Substitutions in a nanobody against a Bacteroidota AraC/XylS-type protein

The nanobody covered a surface of short helices and connecting loops on its target, an HTH araC/xylS-type domain-containing protein from Bacteroidota. All structures and binding effects described here were computed, and none was measured in a laboratory.

Target sequence: MKPPKIQSNREKTLSVQQYILDNLEDPRLGGLRELSERFYITAKTLNRVFKKEFHHTIPQFIKERRLQQAYKLLSQEGKQVQEVAILIGYTTADSFSKAFKKKFGQLPGSLKRIP

Starting nanobody: QVQLVESGGGLVQAGGSLRLSCAASGNIPSNNLMGWYRQTPGSQRELVATILRRGGGFAGNTNYVDSVKGRFTISGDNAKNTVYLQMSSLKPEDTAVYYCNLRIIDDDDSGLDNYWGQGTQVTVSS

This is the structural model for those sequences.
């Protein structure tokens, strides 16, 4: 992340999106308030422009991408379901498993490692 | 507004024990997940242990990363709004800054509404 420069709200919002993608595994990845402070854009404006550009709120966007990452962690690295749930920000393995099944059509514990 | 203050870190020989404490203050929601993460220079902060708090009390639902199972125990004292990490059989690889975390449980379960302490150094010498 570089020192601030004059950017449009759209440019700042695109930078937020890329920052989220680059930091999905970092437990310090913050929500709207922390991102708005980091990128010098009000929380209200960031939320509005982000939803316009990406058709999701910031929490929805992160949740969707983290579920995709959870698939990778389970299928390619063989991590335990309980560990993955907490790593991607779920409070319990049960809530993670329900969201995972909704997105991928199967429970995370049934996922076979891809050779 | 939640503030977290860690204590109990220090230097200990391998095989030794330490007890970390994290006191929470401020407007603490009745439903939250508290826990410990650790970080070495150049690495991302990694999970160590969590404990679930429901209805204003610690529910006893705990989770641990595999590398600390059987050696570390997380517990809480509801009256003091404090969680503890009892660390036993410490190894040099446990050397890190340990951070307390409080995660607010919200409707979308996004894991983004978090509070962090300033960290306490644990150093395990061989």
């Amino acid at each position: 992340m570089k020192p601030p420069k004059i950017q449009s709200n759209r440019e700042k919002t695109l930078s937020v999106q890329q920052y989220i993608l680059d930091n999905l595994e970092d437990p310090r990845l913050g929500g709207l308030r922390e991102l708005s402070e980091r990128f010098y854009i009000t929380a209200k404006t960031l939320n509005r422009v982000f939803k316009k550009e990406f058709h999701h709120t910031i929490p929805q966007f992160i949740k969707e991408r983290r579920l995709q990452q959870a698939y990778k962690l389970l299928s390619q690295e063989g991590k335990q379901v309980q560990e993955v749930a907490i790593l991607i920000g779920y409070t319990t393995a049960d809530s993670f498993s329900k969201a995972f099944k909704k997105k991928f059509g199967q429970l995370p514990g049934s996922l076979k490692r891809i050779p | 507004q939640v503030q977290l203050v860690e204590s109990g870190g220090g230097l200990v020989q391998a095989g030794g024990s330490l007890r970390l404490s994290c006191a929470a203050s401020g407007n603490i929601p009745s439903n939250n997940l508290m826990g410990w993460y650790r970080q070495t220079p150049g690495s991302q902060r990694e999970l160590v242990a969590t404990i679930l708090r429901r209805g204003g009390g610690f529910a006893g639902n705990t989770n641990y990363v595999d590398s600390v199972k059987g050696r570390f125990t997380i517990s809480g004292d509801n009256a003091k709004n404090t969680v503890y990490l009892q660390m036993s059989s410490l190894k040099p690889e446990d050397t890190a800054v340990y951070y307390c975390n409080l995660r607010i449980i919200d409707d979308d379960d996004s894991g983004l509404d978090n509070y962090w302490g300033q960290g306490t150094q644990v150093t395990v010498s061989s």

Numbering runs sequentially along each chain, without an antibody scheme. Each step altered the nanobody's running best, initially the starting design, and was compared with it.

The first step was R103P/S110N, in the CDR3 loop. Arg103 had rested against target Gly89 and hydrogen-bonded to the backbone of target Tyr90, while Ser110 only grazed target Pro59 and Gly89. The variant came out far behind in the prediction. No reliable binding arrangement emerged. Proline cannot donate a hydrogen bond and constrains the backbone, either of which may have contributed.

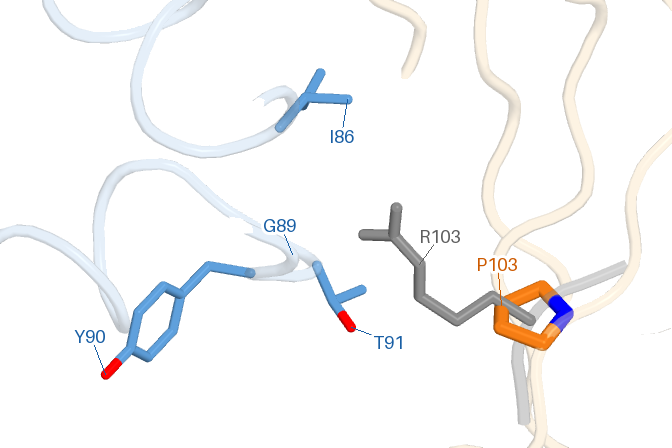
R103P, with the variant laid onto the earlier pose near target Ile86, Gly89, Tyr90 and Thr91; close-ups show old side chains in gray, new ones in orange and target residues in blue. These views use one predicted model apiece and draw its polar contacts as dashes; the description keeps to bonds found in a majority of the models.

Step 2 made G111W/L112E in CDR3. Gly111 had shared a backbone hydrogen bond with target Gly89, and Leu112 had lain against target Gly31, Pro59 and Ile62. The prediction put this pair behind. Trp111 kept the bond and spread over target Gly30, Gly31, Ile62 and Gly89, but Glu112 found no stable partner. Placing a charge at a largely nonpolar patch plausibly outweighed any gain from the ring.

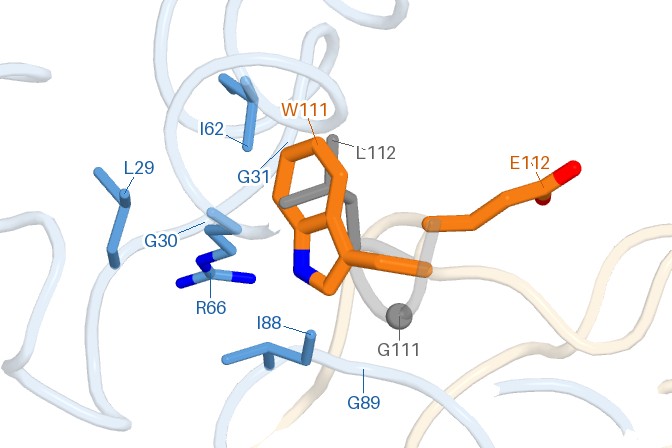
G111W/L112E near target Gly30, Gly31, Ile62 and Gly89.

Step 3 combined S110Y/G111W, replacing the lightly touching serine and the backbone-bonded glycine. It came out far ahead in the prediction and became the running best. Tyr110 lay against target Lys63, Gly89 and Tyr90 and hydrogen-bonded to the backbone of target Ile88, while Trp111 made the same contacts as in step 2. Target glycines leave backbone exposed, a surface that flat rings probably covered well, although the two contributions were not separated.

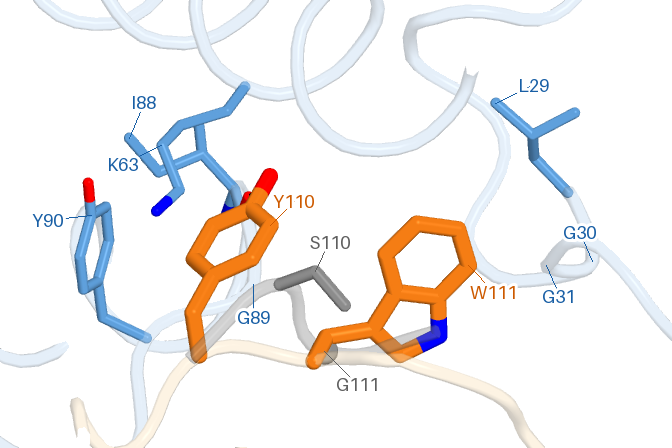
S110Y/G111W near target Gly30, Gly31, Lys63, Ile88, Gly89 and Tyr90.

Step 4 introduced L33F/R103W. In the new running best, CDR1 Leu33 touched target Ile86, and Arg103 hydrogen-bonded to the backbone of target Ile86 and Tyr90. The result fell far behind in the prediction. Phe33 reached target Ile86 and Thr91, but Trp103 made no lasting contact. A rigid ring was probably a poor replacement for arginine's long, flexible hydrogen-bond donor.

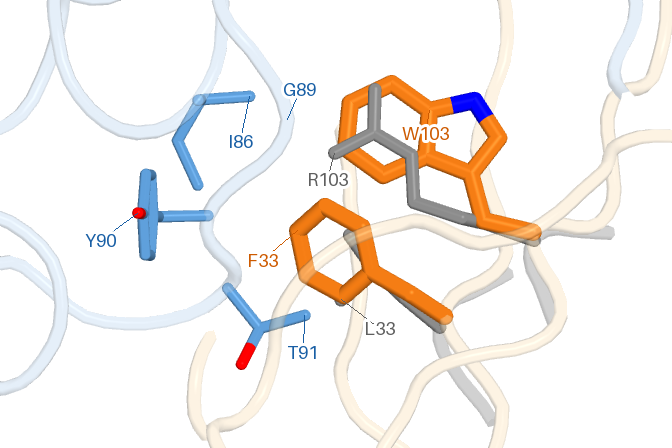
L33F/R103W near target Ile86, Gly89, Tyr90 and Thr91.

In step 5, D106G/Y110S changed CDR3 Asp106, which had no stable target contact, and Tyr110, which lay on target Lys63, Gly89 and Tyr90. This variant was predicted to be far behind. Gly106 remained unengaged, Ser110 touched only target Tyr90, and the nanobody's Arg103 lost its backbone bonds. Removal of the tyrosine ring and hydroxyl was the likelier cause.

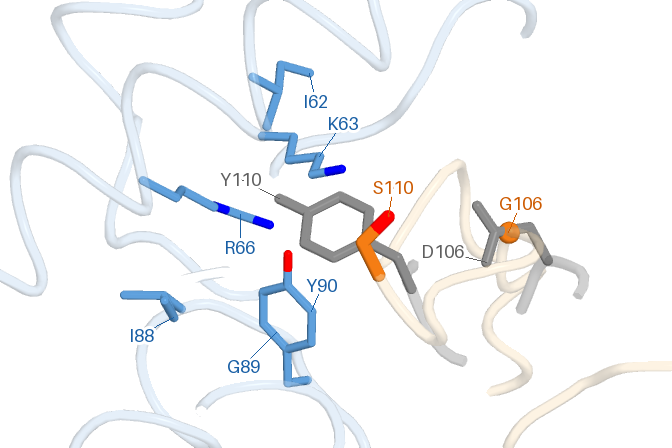
D106G/Y110S near target Lys63, Ile88, Gly89 and Tyr90.

Step 6 paired D109S/Y110W. CDR3 Asp109 had touched target Thr91 and bonded to it through its own backbone, and Tyr110 had bonded to the backbone of target Ile88. The pair came out far behind in the prediction. Ser109 still hydrogen-bonded to target Thr91, but the backbone pairing was gone. Trp110 covered target Ile62, Lys63, Gly89 and Tyr90 without the Ile88 bond, suggesting that aromatic bulk alone was insufficient.

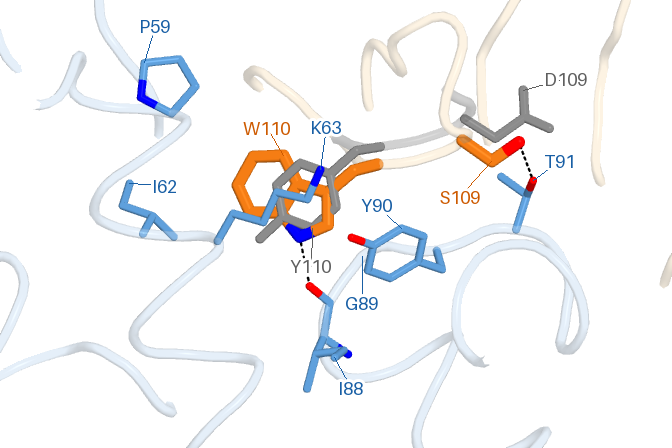
D109S/Y110W near target Ile62, Lys63, Ile88, Gly89, Tyr90 and Thr91.

T50V/D108S followed in step 7. CDR2 Thr50 had only brushed target Ile86, as CDR3 Asp108 had brushed target Ser95. In the prediction, the variant finished behind. Val50 settled against target Ile86 and Ser108 stayed peripheral, while the nanobody's Arg103 and Asp109 lost bonds to target Tyr90 and Thr91, respectively. A small shift of CDR3 may have outweighed the added nonpolar contact.

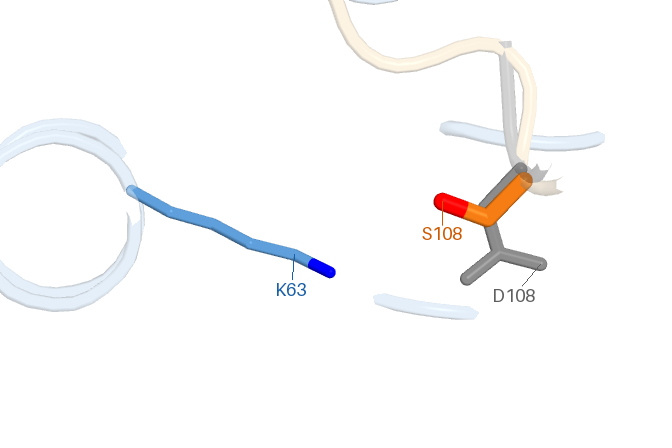
D108S near target Lys63.

Step 8 made D109E/Y110L, replacing the residues bonded to target Thr91 and Ile88. The prediction placed it far behind. Glu109 merely grazed target Gln60, and Leu110 grazed target Pro59. The loop had apparently left its seat, so retaining charge at one position and hydrophobicity at the other was not enough.

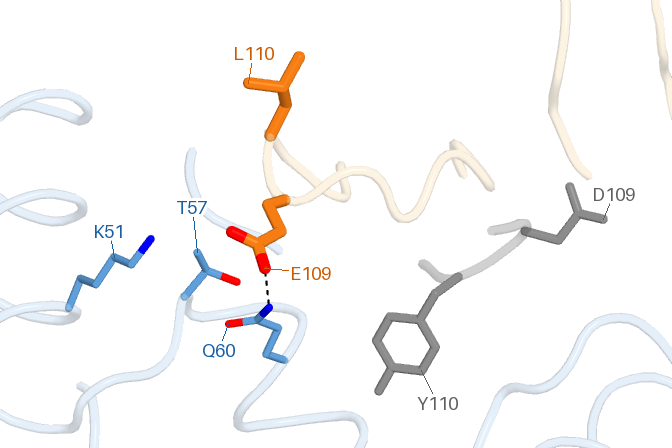
D109E/Y110L, with the old nanobody laid onto the new pose near target Lys51, Thr57 and Gln60.

Step 9 tested L33T/Y115S. Leu33 had touched target Ile86, and CDR3 Tyr115 had both leaned on and hydrogen-bonded to target Arg33. This design came out behind in the prediction. Thr33 bonded to target Thr91, whereas Ser115 had no consistent contact. Aromatic rings pair well with arginine's flat, charged group, and losing that pairing may have cost more than the new bond supplied.

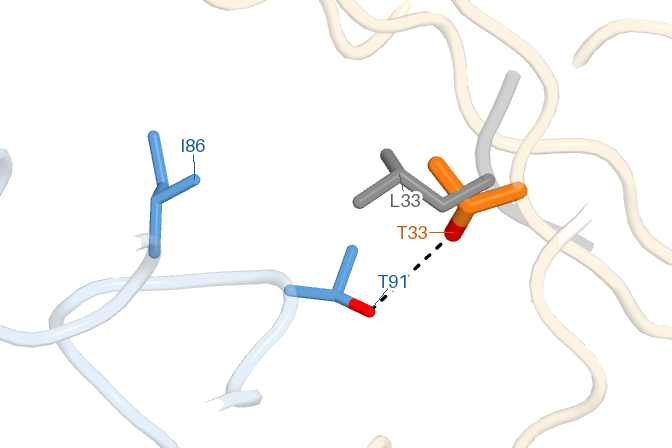
L33T near target Ile86 and Thr91.

In step 10, D109H/W111G replaced the aspartate on target Thr91 and the tryptophan covering target Gly30, Gly31, Ile62 and Gly89. The variant trailed in the prediction. Both positions kept their backbone-to-backbone bonds, and His109 touched target Ser95. However, the ring's coverage disappeared, as did the salt bridge from the nanobody's Asp113 to target Arg33, and either loss could have mattered.

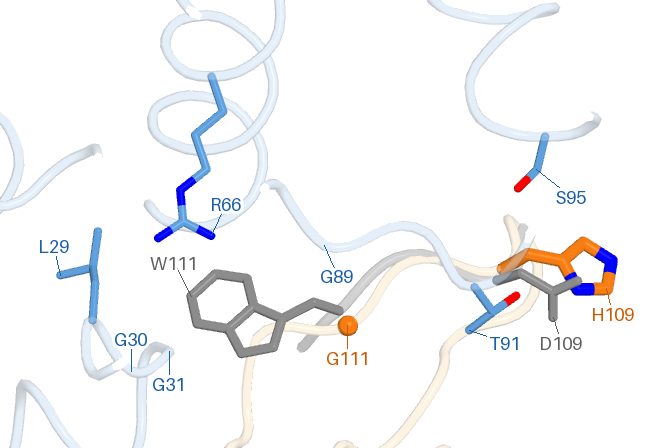
D109H/W111G near target Gly30, Gly31, Gly89, Thr91 and Ser95.

Step 11 combined R103I/Y115Q, changing the arginine bonded to the backbone of target Ile86 and Tyr90 and the tyrosine on target Arg33. It came out far behind in the prediction. The complex could not be modelled with confidence. Isoleucine lacks a side-chain donor and glutamine lacks a ring, so both sites may have suffered.

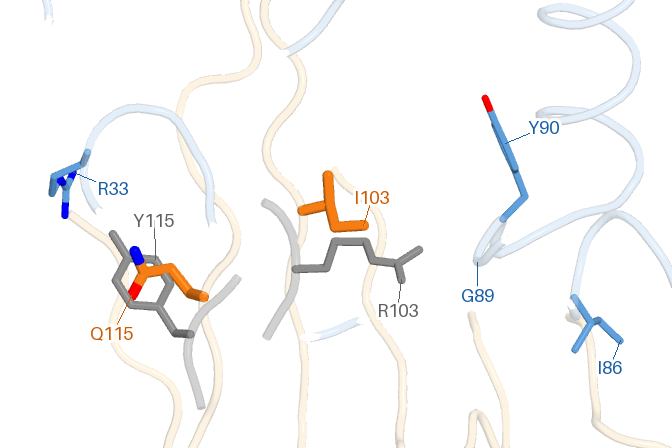
R103I/Y115Q near target Arg33, Ile86, Gly89 and Tyr90.

Step 12, Y110K/Y115E, replaced the tyrosines lying against target Lys63 and Arg33, respectively. The outcome was far behind in the prediction, with no dependable placement of the nanobody. Lys110 might have been repelled by target Lys63, and any attraction between Glu115 and target Arg33 apparently failed to compensate.

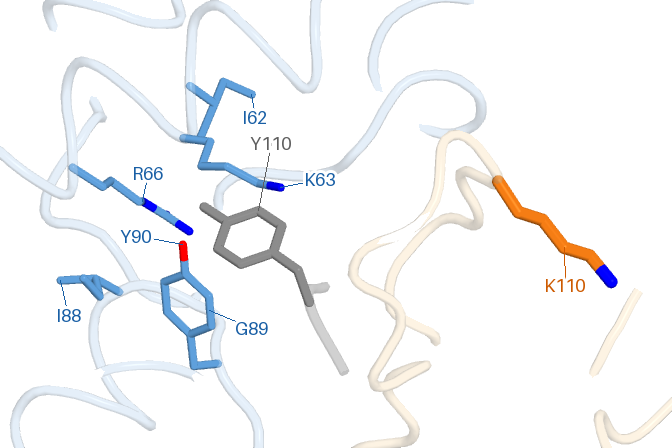
Y110K, with the variant laid onto the earlier pose near target Lys63, Arg66, Ile88, Gly89 and Tyr90.

Step 13 introduced W111V/Y115W, changing the rings that covered the target's glycine patch and Arg33. It came out about level in the prediction and was not carried forward. Val111 kept contact and the backbone bond with target Gly89, and Trp115 lay against target Arg33. The nanobody's Arg103 switched to the backbone of target Pro27, and its Asp106 formed a salt bridge with target Lys63. These rearrangements may have offset the smaller side chain at 111.

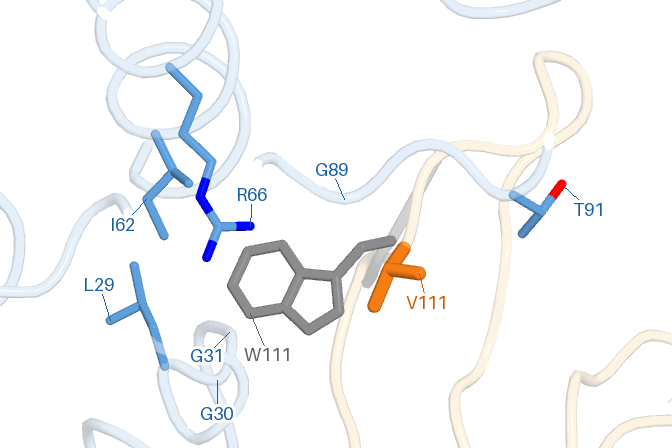
W111V near target Gly30, Gly31, Ile62 and Gly89.

In step 14, L52I/Y115L altered CDR2 Leu52, which touched target Thr91, and Tyr115, the partner of target Arg33. The prediction left the pair far behind. Ile52 preserved its contact, but Leu115 scarcely reached the arginine. Together with the preceding step, this suggested that position 115 preferred an aromatic side chain to a merely nonpolar one.

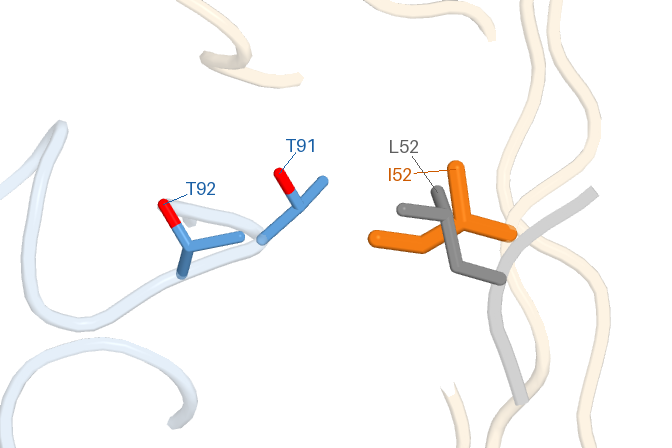
L52I near target Thr91 and Thr92.

Step 15 made L33Y/N114E. Leu33 had rested on target Ile86, and the backbone of CDR3 Asn114 had bonded to target Arg33. The variant came out far behind in the prediction. Its position on the target was uncertain, so contacts could not explain the result. Crowding by the tyrosine and repulsion between Glu114 and target Asp26 were only possibilities.

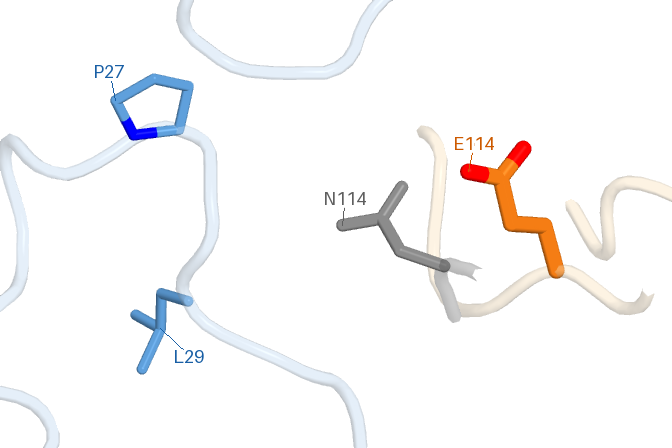
N114E near target Pro27 and Leu29.

Step 16 paired M34V/D106G, in CDR1 and CDR3, where neither original residue had a persistent target contact. This design came out ahead in the prediction and became the running best. The new residues did not engage the target either, but the nanobody's Asp108 gained a salt bridge with target Lys63, and its Thr50 and Asn63 closed onto target Ile86. The benefit was presumably indirect, through loop shape or internal packing. It also supported Y110S as the more damaging substitution in step 5.

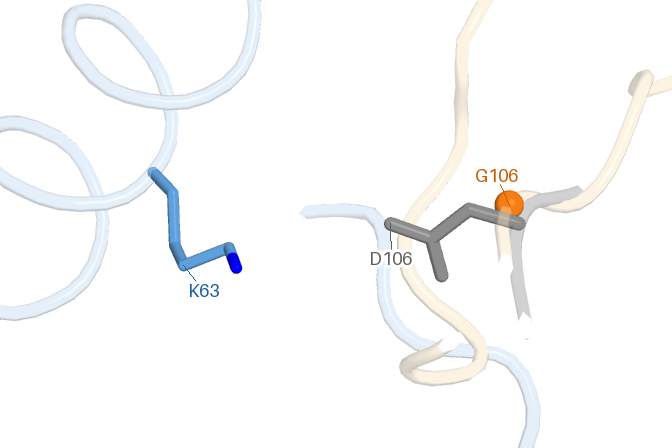
D106G near target Lys63.

Step 17 tested R103L/Y110D. Arg103 now bonded to the backbone of target Ile86, while Tyr110 lay against target Lys63, Ile88, Gly89 and Tyr90 and retained its Ile88 bond. The pair dropped far behind in the prediction. No trustworthy complex was obtained, probably because neither replacement could donate a side-chain hydrogen bond to the target backbone.

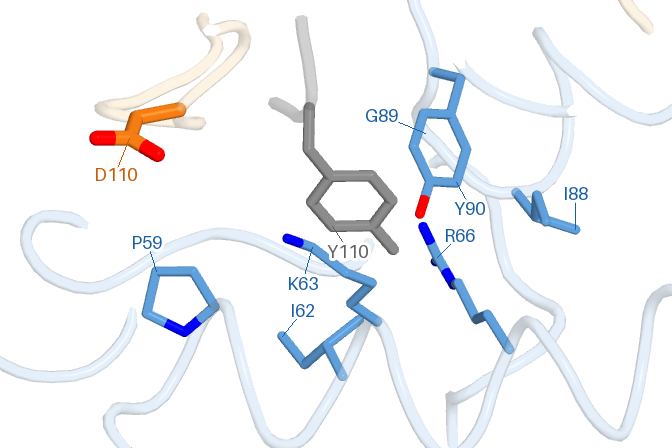
Y110D, with the variant laid onto the earlier pose near target Lys63, Ile88, Gly89 and Tyr90.

Step 18 combined Y110S/N114Q, replacing that same tyrosine and the asparagine whose backbone bonded to target Arg33. It came out behind in the prediction. Gln114 kept that bond and added others to the backbone of target Pro27 and Leu29. Ser110, however, lost steady contact, and the nanobody's Leu52 and Asp109 lost their hold on target Thr91. The tyrosine had probably helped seat its neighbours.

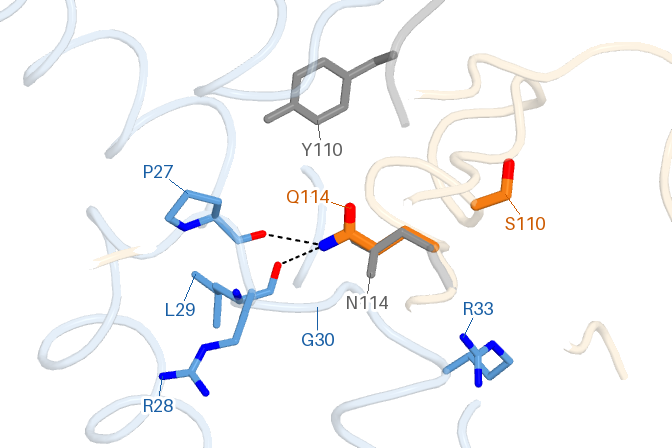
Y110S/N114Q, with the old nanobody laid onto the new pose near target Pro27, Leu29 and Arg33.

The overall best was the design from step 16, carrying M34V/D106G/S110Y/G111W. It came out far ahead of the starting nanobody in the prediction, with a confidently modelled interface.

Final nanobody: QVQLVESGGGLVQAGGSLRLSCAASGNIPSNNLVGWYRQTPGSQRELVATILRRGGGFAGNTNYVDSVKGRFTISGDNAKNTVYLQMSSLKPEDTAVYYCNLRIIGDDDYWLDNYWGQGTQVTVSS

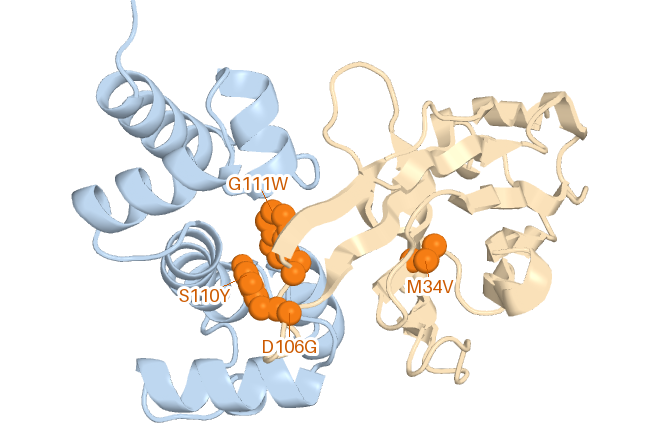
The whole final complex, with the target in pale blue, the nanobody in pale orange and side chains that differ from the start as orange spheres.

The predictions favored a CDR3 fitted closely to the target's exposed backbone from Ile86 to Thr91, although paired substitutions made each individual preference an inference. The clearest preferences in the nanobody were Arg103, a long donor reaching the backbone of target Ile86, and Tyr110, whose ring covered the surface while its hydroxyl could reach target Ile88. Asp109 and position 111 supplied backbone bonds to target Thr91 and Gly89. Tryptophan suited 111, though valine was tolerated alongside Trp115. Target Arg33 favored an aromatic residue at 115 with Asp113 nearby, and target Lys63 paired with Asp108. The nanobody's Tyr37 and Trp116 on target Pro27, Leu47 and Thr50 on target Ile86, and Leu52 on target Thr91 supported the interface, and Val34 with Gly106 appeared to help indirectly. The predictions argued against replacing the nanobody's Arg103 or Tyr110, removing the ring at 115 or placing an acid at 112, and gave no support to changing Leu33 or Asp109.